How does an antibody grip a surface made largely of small and oily side chains? The site on this HTH-type FeoC domain-containing transcriptional regulator, from an unclassified Agarivorans, is mostly helical, with alanines, methionines and other nonpolar residues set among polar groups and a short loop. A binder has to cover the greasy parts while leaving the polar ones with partners.

The target sequence: MILQALKEYIEANPGVMLSQLANHFSLSDDAALAMLQPWVKRHRLRLVKLGSCSGGCGCGVSEEQWQLYWQNESQIGVTC

The starting antibody Fv: VH: EVQLVESGGGLVQPGGSLRLSCAASGFTFSNYIMHWVRQAPGKGLEWVASIIVRIGDTYYADSVKGRFTISADTSKNTAYLQMNSLRAEDTAVYYCARQPVWDDSDDGFYWGQGTLVTVSS VL: DIQMTQSPSSLSASVGDRVTITCRASQSIGDYLAWYQQKPGKAPKLLIYSASTLESGVPSRFSGSRSGTDFTLTISSLQPEDFATYYCQQYYQPPTTFGQGTKVEIK

Backbone model:
């Protein structure tokens, strides 16, 4: 239902920001994240922290921003 | 079985206050969004307020912002609508409804039977 | 907010007629639309959810369809108990919103 709409949007928009997803559905970031938690726990949804640079170029996180990817089996995202 | 039972409606003067209750049973209350939807006599359905029970996030129609407060008490499985500064145009039947979030069901809303609020001098 | 524009606001029909009611969403809502029947003094009764899925116990003469942001409720052969007011509802995003209603009256 609402969770299905969130899943469909993420599948159609790989790498969408949590804030963009939340805005699209008129939810707070915290509400959107809470709705996604069952999939995060089951490794069906990968959260990638924006500003995490391989190589450490000073792109540090000034705000916590997350990109979202729907996982097709055995893809496990790295969370920082 | 699922039940939603509204109560607390009645006659109140303009500027007055009233608290509506929606007692829920037969489902896991914290898995849902609870809504209040009203219907003025002879008019259509108008969404009023919502609460995501598990998180506590609330949403309000512009017509009621600053006057109405939705809340939920998970220990009593009850949603509330505190209505302050009531106006004649708030006269309506008020329905509570539930919407699944953390339930595998893909059903639409389940509705209570409604409670009448009349704002009149 | 997503506005739902429902038409017509009323219609007159006879038993046995085919009745069509439409709703248009102001933006894409996918299939997250429900149709309700409401009789005077009663709560809305869910007929169709997910745009086209019949609720349990609802007669098969009711059907729903979507084309883009346009949604249609069809009653294939109107029965005496079908004279009521019908509402569409989007539940894609908060706040949930409703069409203005279509009153189906006996001709």
């Amino acid at each position: 239902m609402i969770l299905q709409a969130l899943k469909e949007y993420i599948e159609a928009n790989p790498g969408v920001m949590l804030s963009q997803l939340a805005n699209h559905f008129s939810l707070s970031d915290d509400a959107a994240l809470a709705m996604l938690q069952p999939w995060v726990k089951r490794h069906r949804l990968r959260l990638v922290k924006l500003g995490s640079c391989s190589g450490g170029c000073g792109c540090g996180v000034s705000e916590e921003q997350w990109q979202l990817y729907w996982q097709n089996e055995s893809q496990i995202g790295v969370t920082c | 079985e699922v039940q939603l039972v509204e109560s607390g409606g009645g006659l109140v003067q303009p500027g007055g206050s009233l608290r509506l209750s929606c007692a829920a049973s037969g489902f896991t209350f914290s898995n849902y969004i609870m809504h209040w939807v009203r219907q003025a006599p002879g008019k259509g359905l108008e969404w009023v307020a919502s609460i995501i029970v598990r998180i506590g996030d609330t949403y309000y129609a512009d017509s009621v912002k600053g006057r109405f407060t939705i809340s939920a008490d998970t220990s009593k499985n009850t949603a509330y609508l505190q209505m302050n500064s009531l106006r004649a145009e708030d006269t309506a039947v008020y329905y509570c409804a539930r919407q699944p979030v953390w339930d595998d069901s893909d059903d639409g809303f389940y509705w209570g039977q409604g409670t009448l609020v009349t704002v009149s001098s | 907010d997503i506005q739902m524009t429902q038409s017509p606001s009323s219609l007159s029909a006879s038993v046995g007629d085919r009745v069509t009611i439409t709703c248009r969403a102001s933006q894409s809502i996918g299939d997250y639309l429900a149709w309700y029947q409401q009789k005077p003094g009663k709560a809305p009764k869910l007929l169709i959810y997910s745009a086209s899925t019949l609720e349990s116990g609802v007669p098969s003469r009711f059907s729903g369809s979507r084309s883009g942001t346009d949604f249609t409720l069809t009653i294939s052969s109107l029965q005496p108990e079908d004279f009521a007011t019908y509402y569409c509802q989007q539940y894609y995003q908060p706040p949930t919103t409703f069409g203005q209603g279509t009153k189906v009256e006996i001709k």

H: marks the binder's heavy chain and L: its light chain, while target residues have no prefix. Numbering runs sequentially along each chain rather than following an antibody scheme. Every structure and every effect on binding here comes from computation, with nothing measured in a lab. Each variant is built on the running best and compared with it.

What does H:W102I do in CDR-H3? It is predicted to bind far worse. The tryptophan lies against A34, M35 and P38 and hydrogen-bonds to the backbone of A34, whereas the isoleucine variant cannot be placed on the target with confidence. Isoleucine is hydrophobic too, but probably lacks the breadth to cover this stretch of helix.

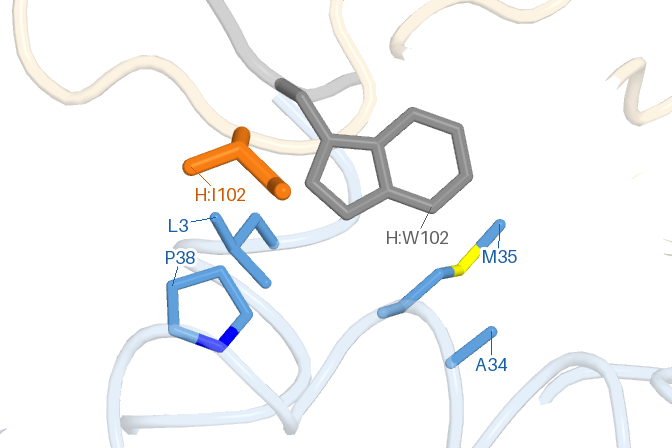
H:W102I beside A34, M35 and P38, with the old side chain gray, the new one orange and target residues blue. These views use one predicted model apiece and draw its polar contacts as dashes; the description keeps to bonds found in a majority of the models.

How about H:W102Y together with H:Q99S? The result is a large predicted loss, again without a dependable binding pose. H:Q99 only grazes M1, so suspicion falls on exchanging tryptophan's double ring for tyrosine's single one, though the pairing leaves that unproven.

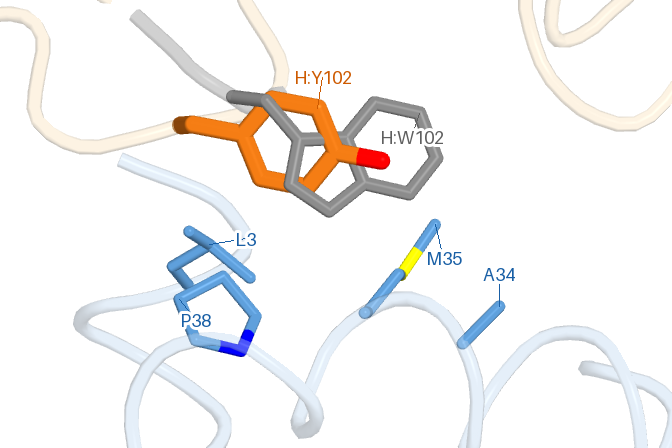
H:W102Y near A34, M35 and P38, with the variant laid onto the earlier design's pose.

What happens with L:Q93T and L:P94I in CDR-L3? This variant is predicted to bind better and becomes the running best. Threonine rests on F25 as glutamine did, and isoleucine, like proline, only skims F25, S26 and L27. Elsewhere, H:W102 gains a hydrogen bond to the backbone of M35. The local contacts explain little, though removing a proline may let the loop settle differently.

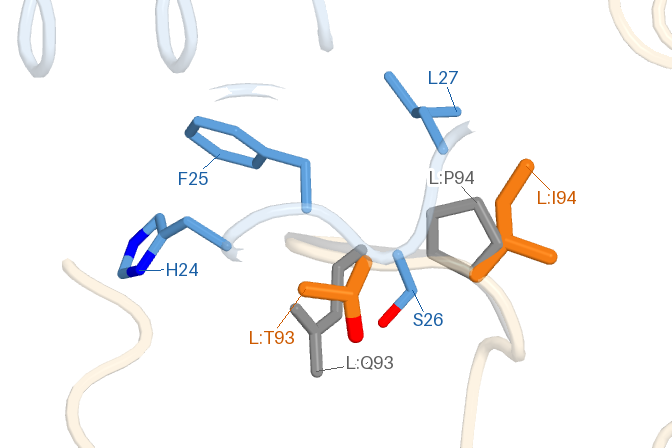
L:Q93T and L:P94I alongside H24, F25, S26 and L27.

What comes of H:D57E in CDR-H2? It brings a predicted gain and is carried forward. Aspartate hydrogen-bonds to S28, and glutamate keeps that bond while also reaching the serine's backbone. The extra methylene plausibly helps the carboxylate get there in this version of the binder.

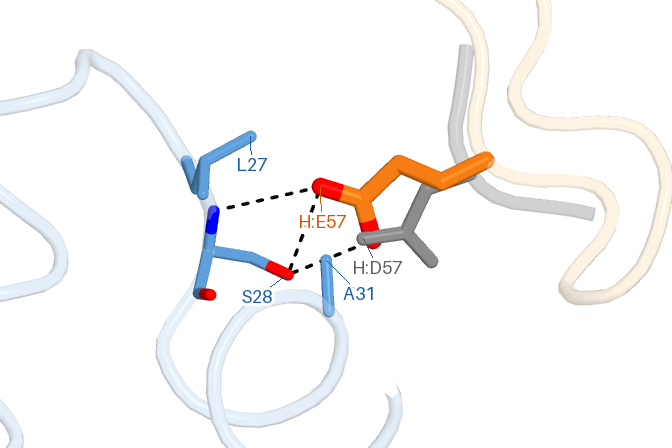
H:D57E next to L27, S28 and A31.

How do L:D31S and L:P95L fare? The pair is predicted to bind better, and both join the running best. Position L:31, in CDR-L1, has no lasting contact before or after. Leucine at L:95, however, leans on S26, where proline made no steady contact. L:I94 also settles against L27, and H:V101 picks up L3 on the target. Tighter packing is a likely source of the gain, although the two mutations are not separated.

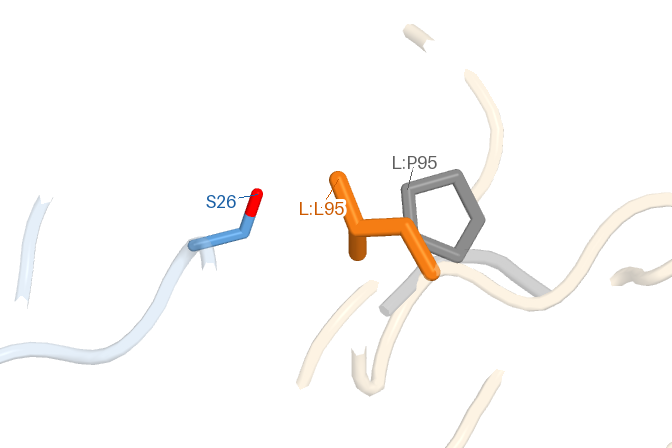
L:P95L with the target's S26.

What follows from H:V101P and H:D107N, both in CDR-H3? Predicted binding is far worse. Valine nestles among I2, L3 and M35, while proline just brushes the last two. Asparagine also gives up the aspartate's contact with M1. Either loss could matter, and L:I94 newly meeting S26 does not make up for them.

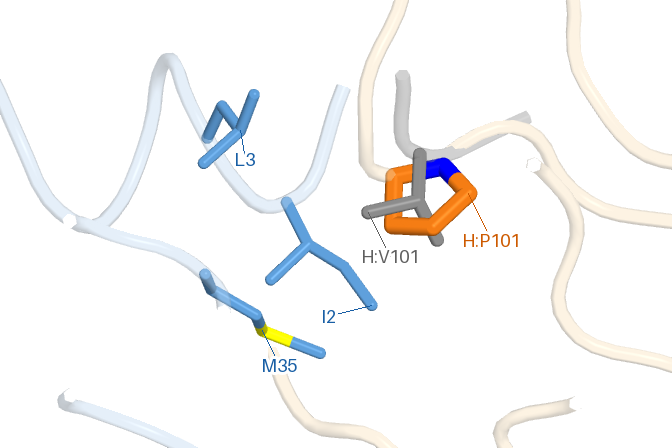
H:V101P among I2, L3 and M35.

Where do H:V101S and L:Y92W lead? They produce a large predicted loss. In CDR-L3, tryptophan preserves the tyrosine's packing on A5, H24 and F25 and its hydrogen bond to H24. Serine, though, scarcely reaches L3 and M35 and loses I2. H:I52 also leaves M35, and H:E57 loses its backbone bond to S28. A small polar group at an oily spot is the likelier cause, but the tryptophan cannot be cleared.

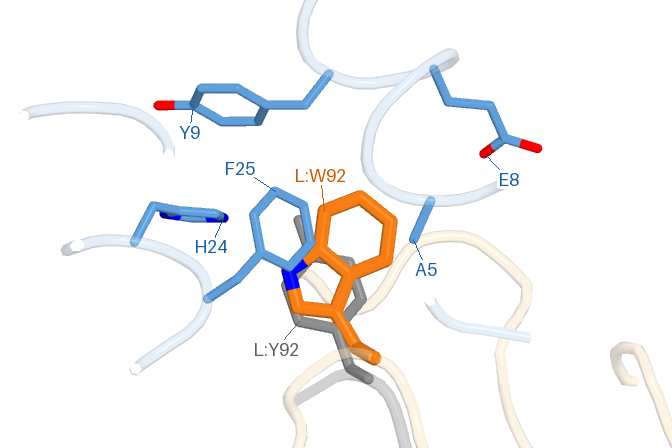
L:Y92W with A5, E8, Y9, H24 and F25.

What about H:I55L with L:Y92K? This variant is predicted to bind far worse. In CDR-H2, leucine covers A31 and A34 much as isoleucine does. Lysine keeps the hydrogen bond to H24 and touches H24 and F25, but no longer reaches A5. A flexible, charged chain may be a poor substitute for a flat ring here, although the leucine's different shape could contribute.

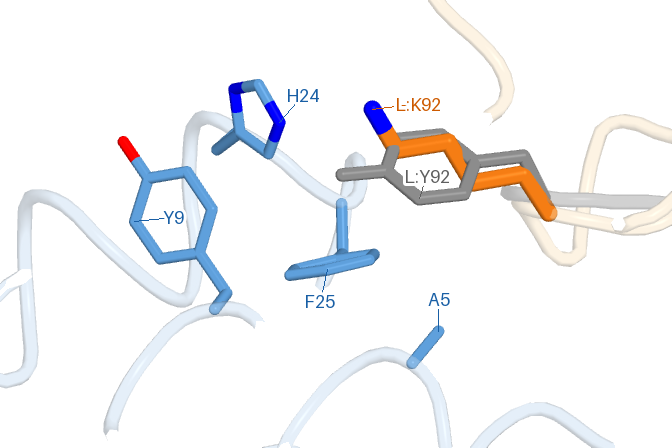
L:Y92K near A5, Y9, H24 and F25.

What is the effect of L:T93L alone? Predicted binding is about the same, so threonine stays. Both side chains lie against F25, and nearby L:I94 gains I2 while L:L95 loses S26. With glutamine also making the F25 contact, it seems to need no particular side chain.

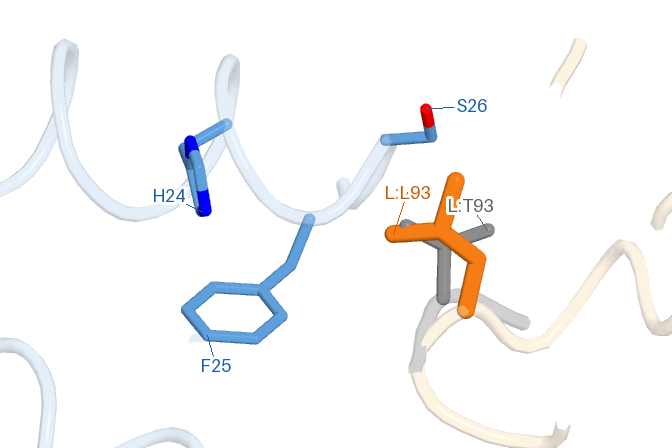
L:T93L beside H24, F25 and S26.

How does H:W102V turn out? It gives a large predicted loss. The tryptophan in the running best packs against M35 and P38, while valine abandons both and only grazes M1 and L3. H:V101 loses I2 as well, and H:E57 its bond to the S28 backbone. As with isoleucine, a compact branched side chain appears unable to stand in for the broad ring.

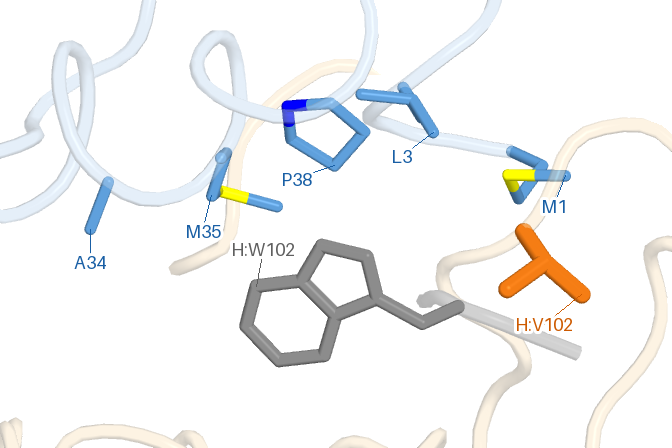
H:W102V with M1, L3, A34, M35 and P38.

What do H:D107Y and L:Y92H bring? The variant is predicted to bind far worse. Tyrosine at H:107 retains the contact with M1. Histidine at L:92 still hydrogen-bonds to H24 and touches F25, but sheds the packing against A5 and H24. This suggests that the hydrogen bond is insufficient without a ring large enough to span the patch, though the added bulk at H:107 may share the blame.

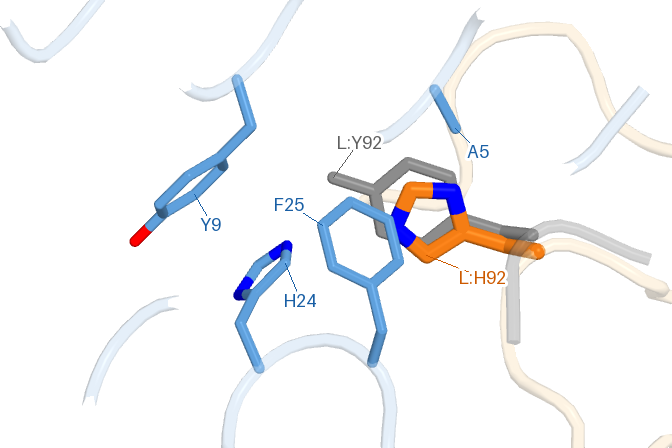
L:Y92H near A5, Y9, H24 and F25.

What if H:E57D restores the original aspartate? There is no real predicted change, and glutamate is retained. Aspartate keeps the hydrogen bond to S28 and touches A31, while H:Y59 takes over the bond to the S28 backbone. L:I94 also forms a backbone-to-backbone hydrogen bond with F25. Such compensation may explain why glutamate's earlier advantage fades now that the light chain has changed.

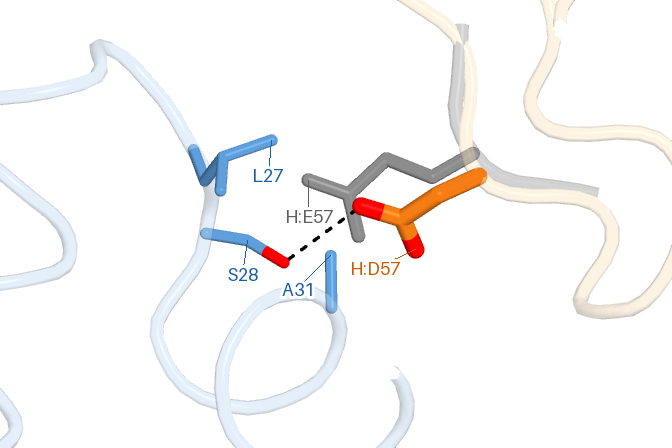
H:E57D next to L27, S28 and A31.

How does the pairing of L:T93P and L:L95F perform? It is a predicted loss. Proline still meets F25 and phenylalanine still meets S26, while I2 trades its contact with H:V101 for one with H:Q99. The contacts offer no clear explanation, but a stiffer backbone or a bulkier ring could shift the loop.

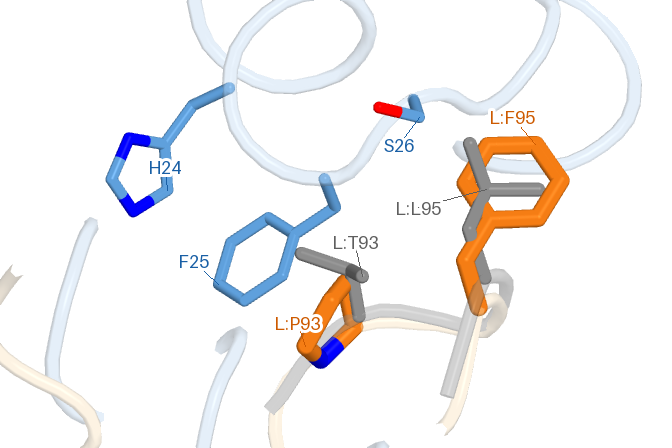
L:T93P and L:L95F alongside H24, F25 and S26.

What does H:I55N do? It is predicted to bind worse. Isoleucine covers A31 and A34, whereas asparagine makes only glancing contact with them and D30. The S28 backbone bond also passes from H:E57 to H:Y59. Alanine's methyl group offers an amide nothing to bond with, so this spot probably prefers a hydrocarbon side chain.

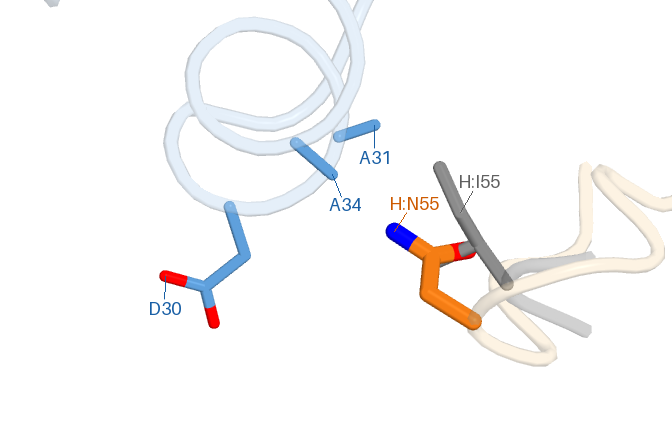
H:I55N near D30, A31 and A34.

What becomes of the binder with L:Y92G and L:I94F? The predicted loss is large, and no reliable pose emerges. Glycine removes the ring that spans A5, H24 and F25 and frees the backbone, while phenylalanine adds bulk where isoleucine meets L27. Either could unseat CDR-L3.

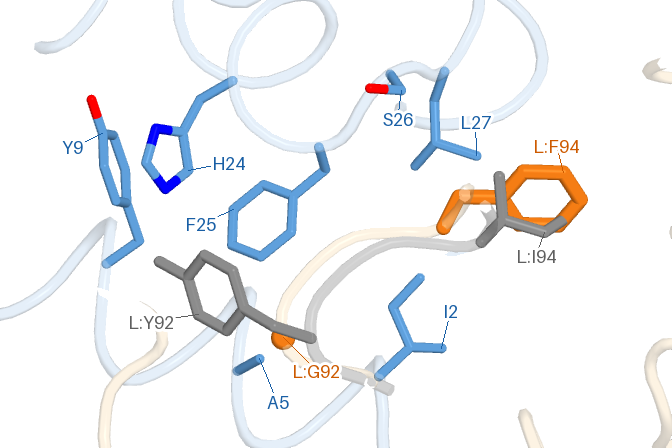
L:Y92G and L:I94F with A5, H24, F25 and L27.

And H:I52V with L:Y91I? Predicted binding is essentially level, so neither is kept. Valine in CDR-H2 still packs against M35, and isoleucine in CDR-L3 sits on M1, which tyrosine hardly reached. Meanwhile H:E57 cedes its S28 backbone bond to H:Y59, touches A31 and comes close to D30, another negative charge. Small gains and penalties may be cancelling.

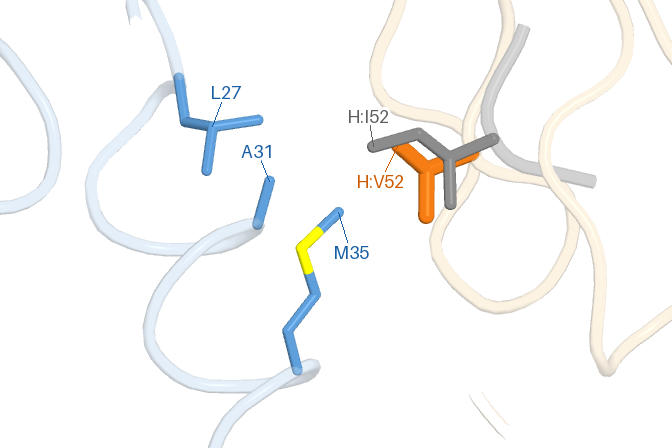
H:I52V near L27, A31 and M35.

The best design overall carries H:D57E, L:D31S, L:Q93T, L:P94I and L:P95L. It is predicted to bind far better than the start, with moderate confidence in the modelled interface.

Its sequence: VH: EVQLVESGGGLVQPGGSLRLSCAASGFTFSNYIMHWVRQAPGKGLEWVASIIVRIGETYYADSVKGRFTISADTSKNTAYLQMNSLRAEDTAVYYCARQPVWDDSDDGFYWGQGTLVTVSS VL: DIQMTQSPSSLSASVGDRVTITCRASQSIGSYLAWYQQKPGKAPKLLIYSASTLESGVPSRFSGSRSGTDFTLTISSLQPEDFATYYCQQYYTILTTFGQGTKVEIK

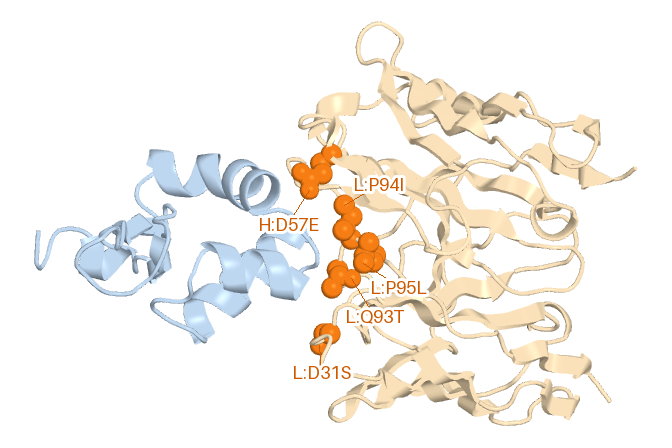
The final complex, with the target pale blue, the binder pale orange and the side chains that differ from the start as orange spheres.

So what does this target want? The predictions favor a broad tryptophan at H:102 over M35 and P38, and a hydrophobic side chain at H:55 over A31 and A34. They also favor valine at H:101 among I2, L3 and M35, and tyrosine at L:92 across A5, H24 and F25, although those positions are only changed alongside others. L:Y32, never varied, covers M1, Q4 and A5 and hydrogen-bonds to E8 and the A5 backbone.

Around the target's loop, the models prefer isoleucine at L:94 and leucine at L:95 to the starting prolines, each introduced as part of a pair. Either acid serves at H:57 against S28 in the final setting, L:93 accepts threonine or leucine, and H:52 appears to tolerate valine. The changes to avoid, by these predictions, are shrinking the aromatic side chains at H:102 and L:92 and putting polar groups at H:55 or H:101, where the target offers mostly nonpolar surface.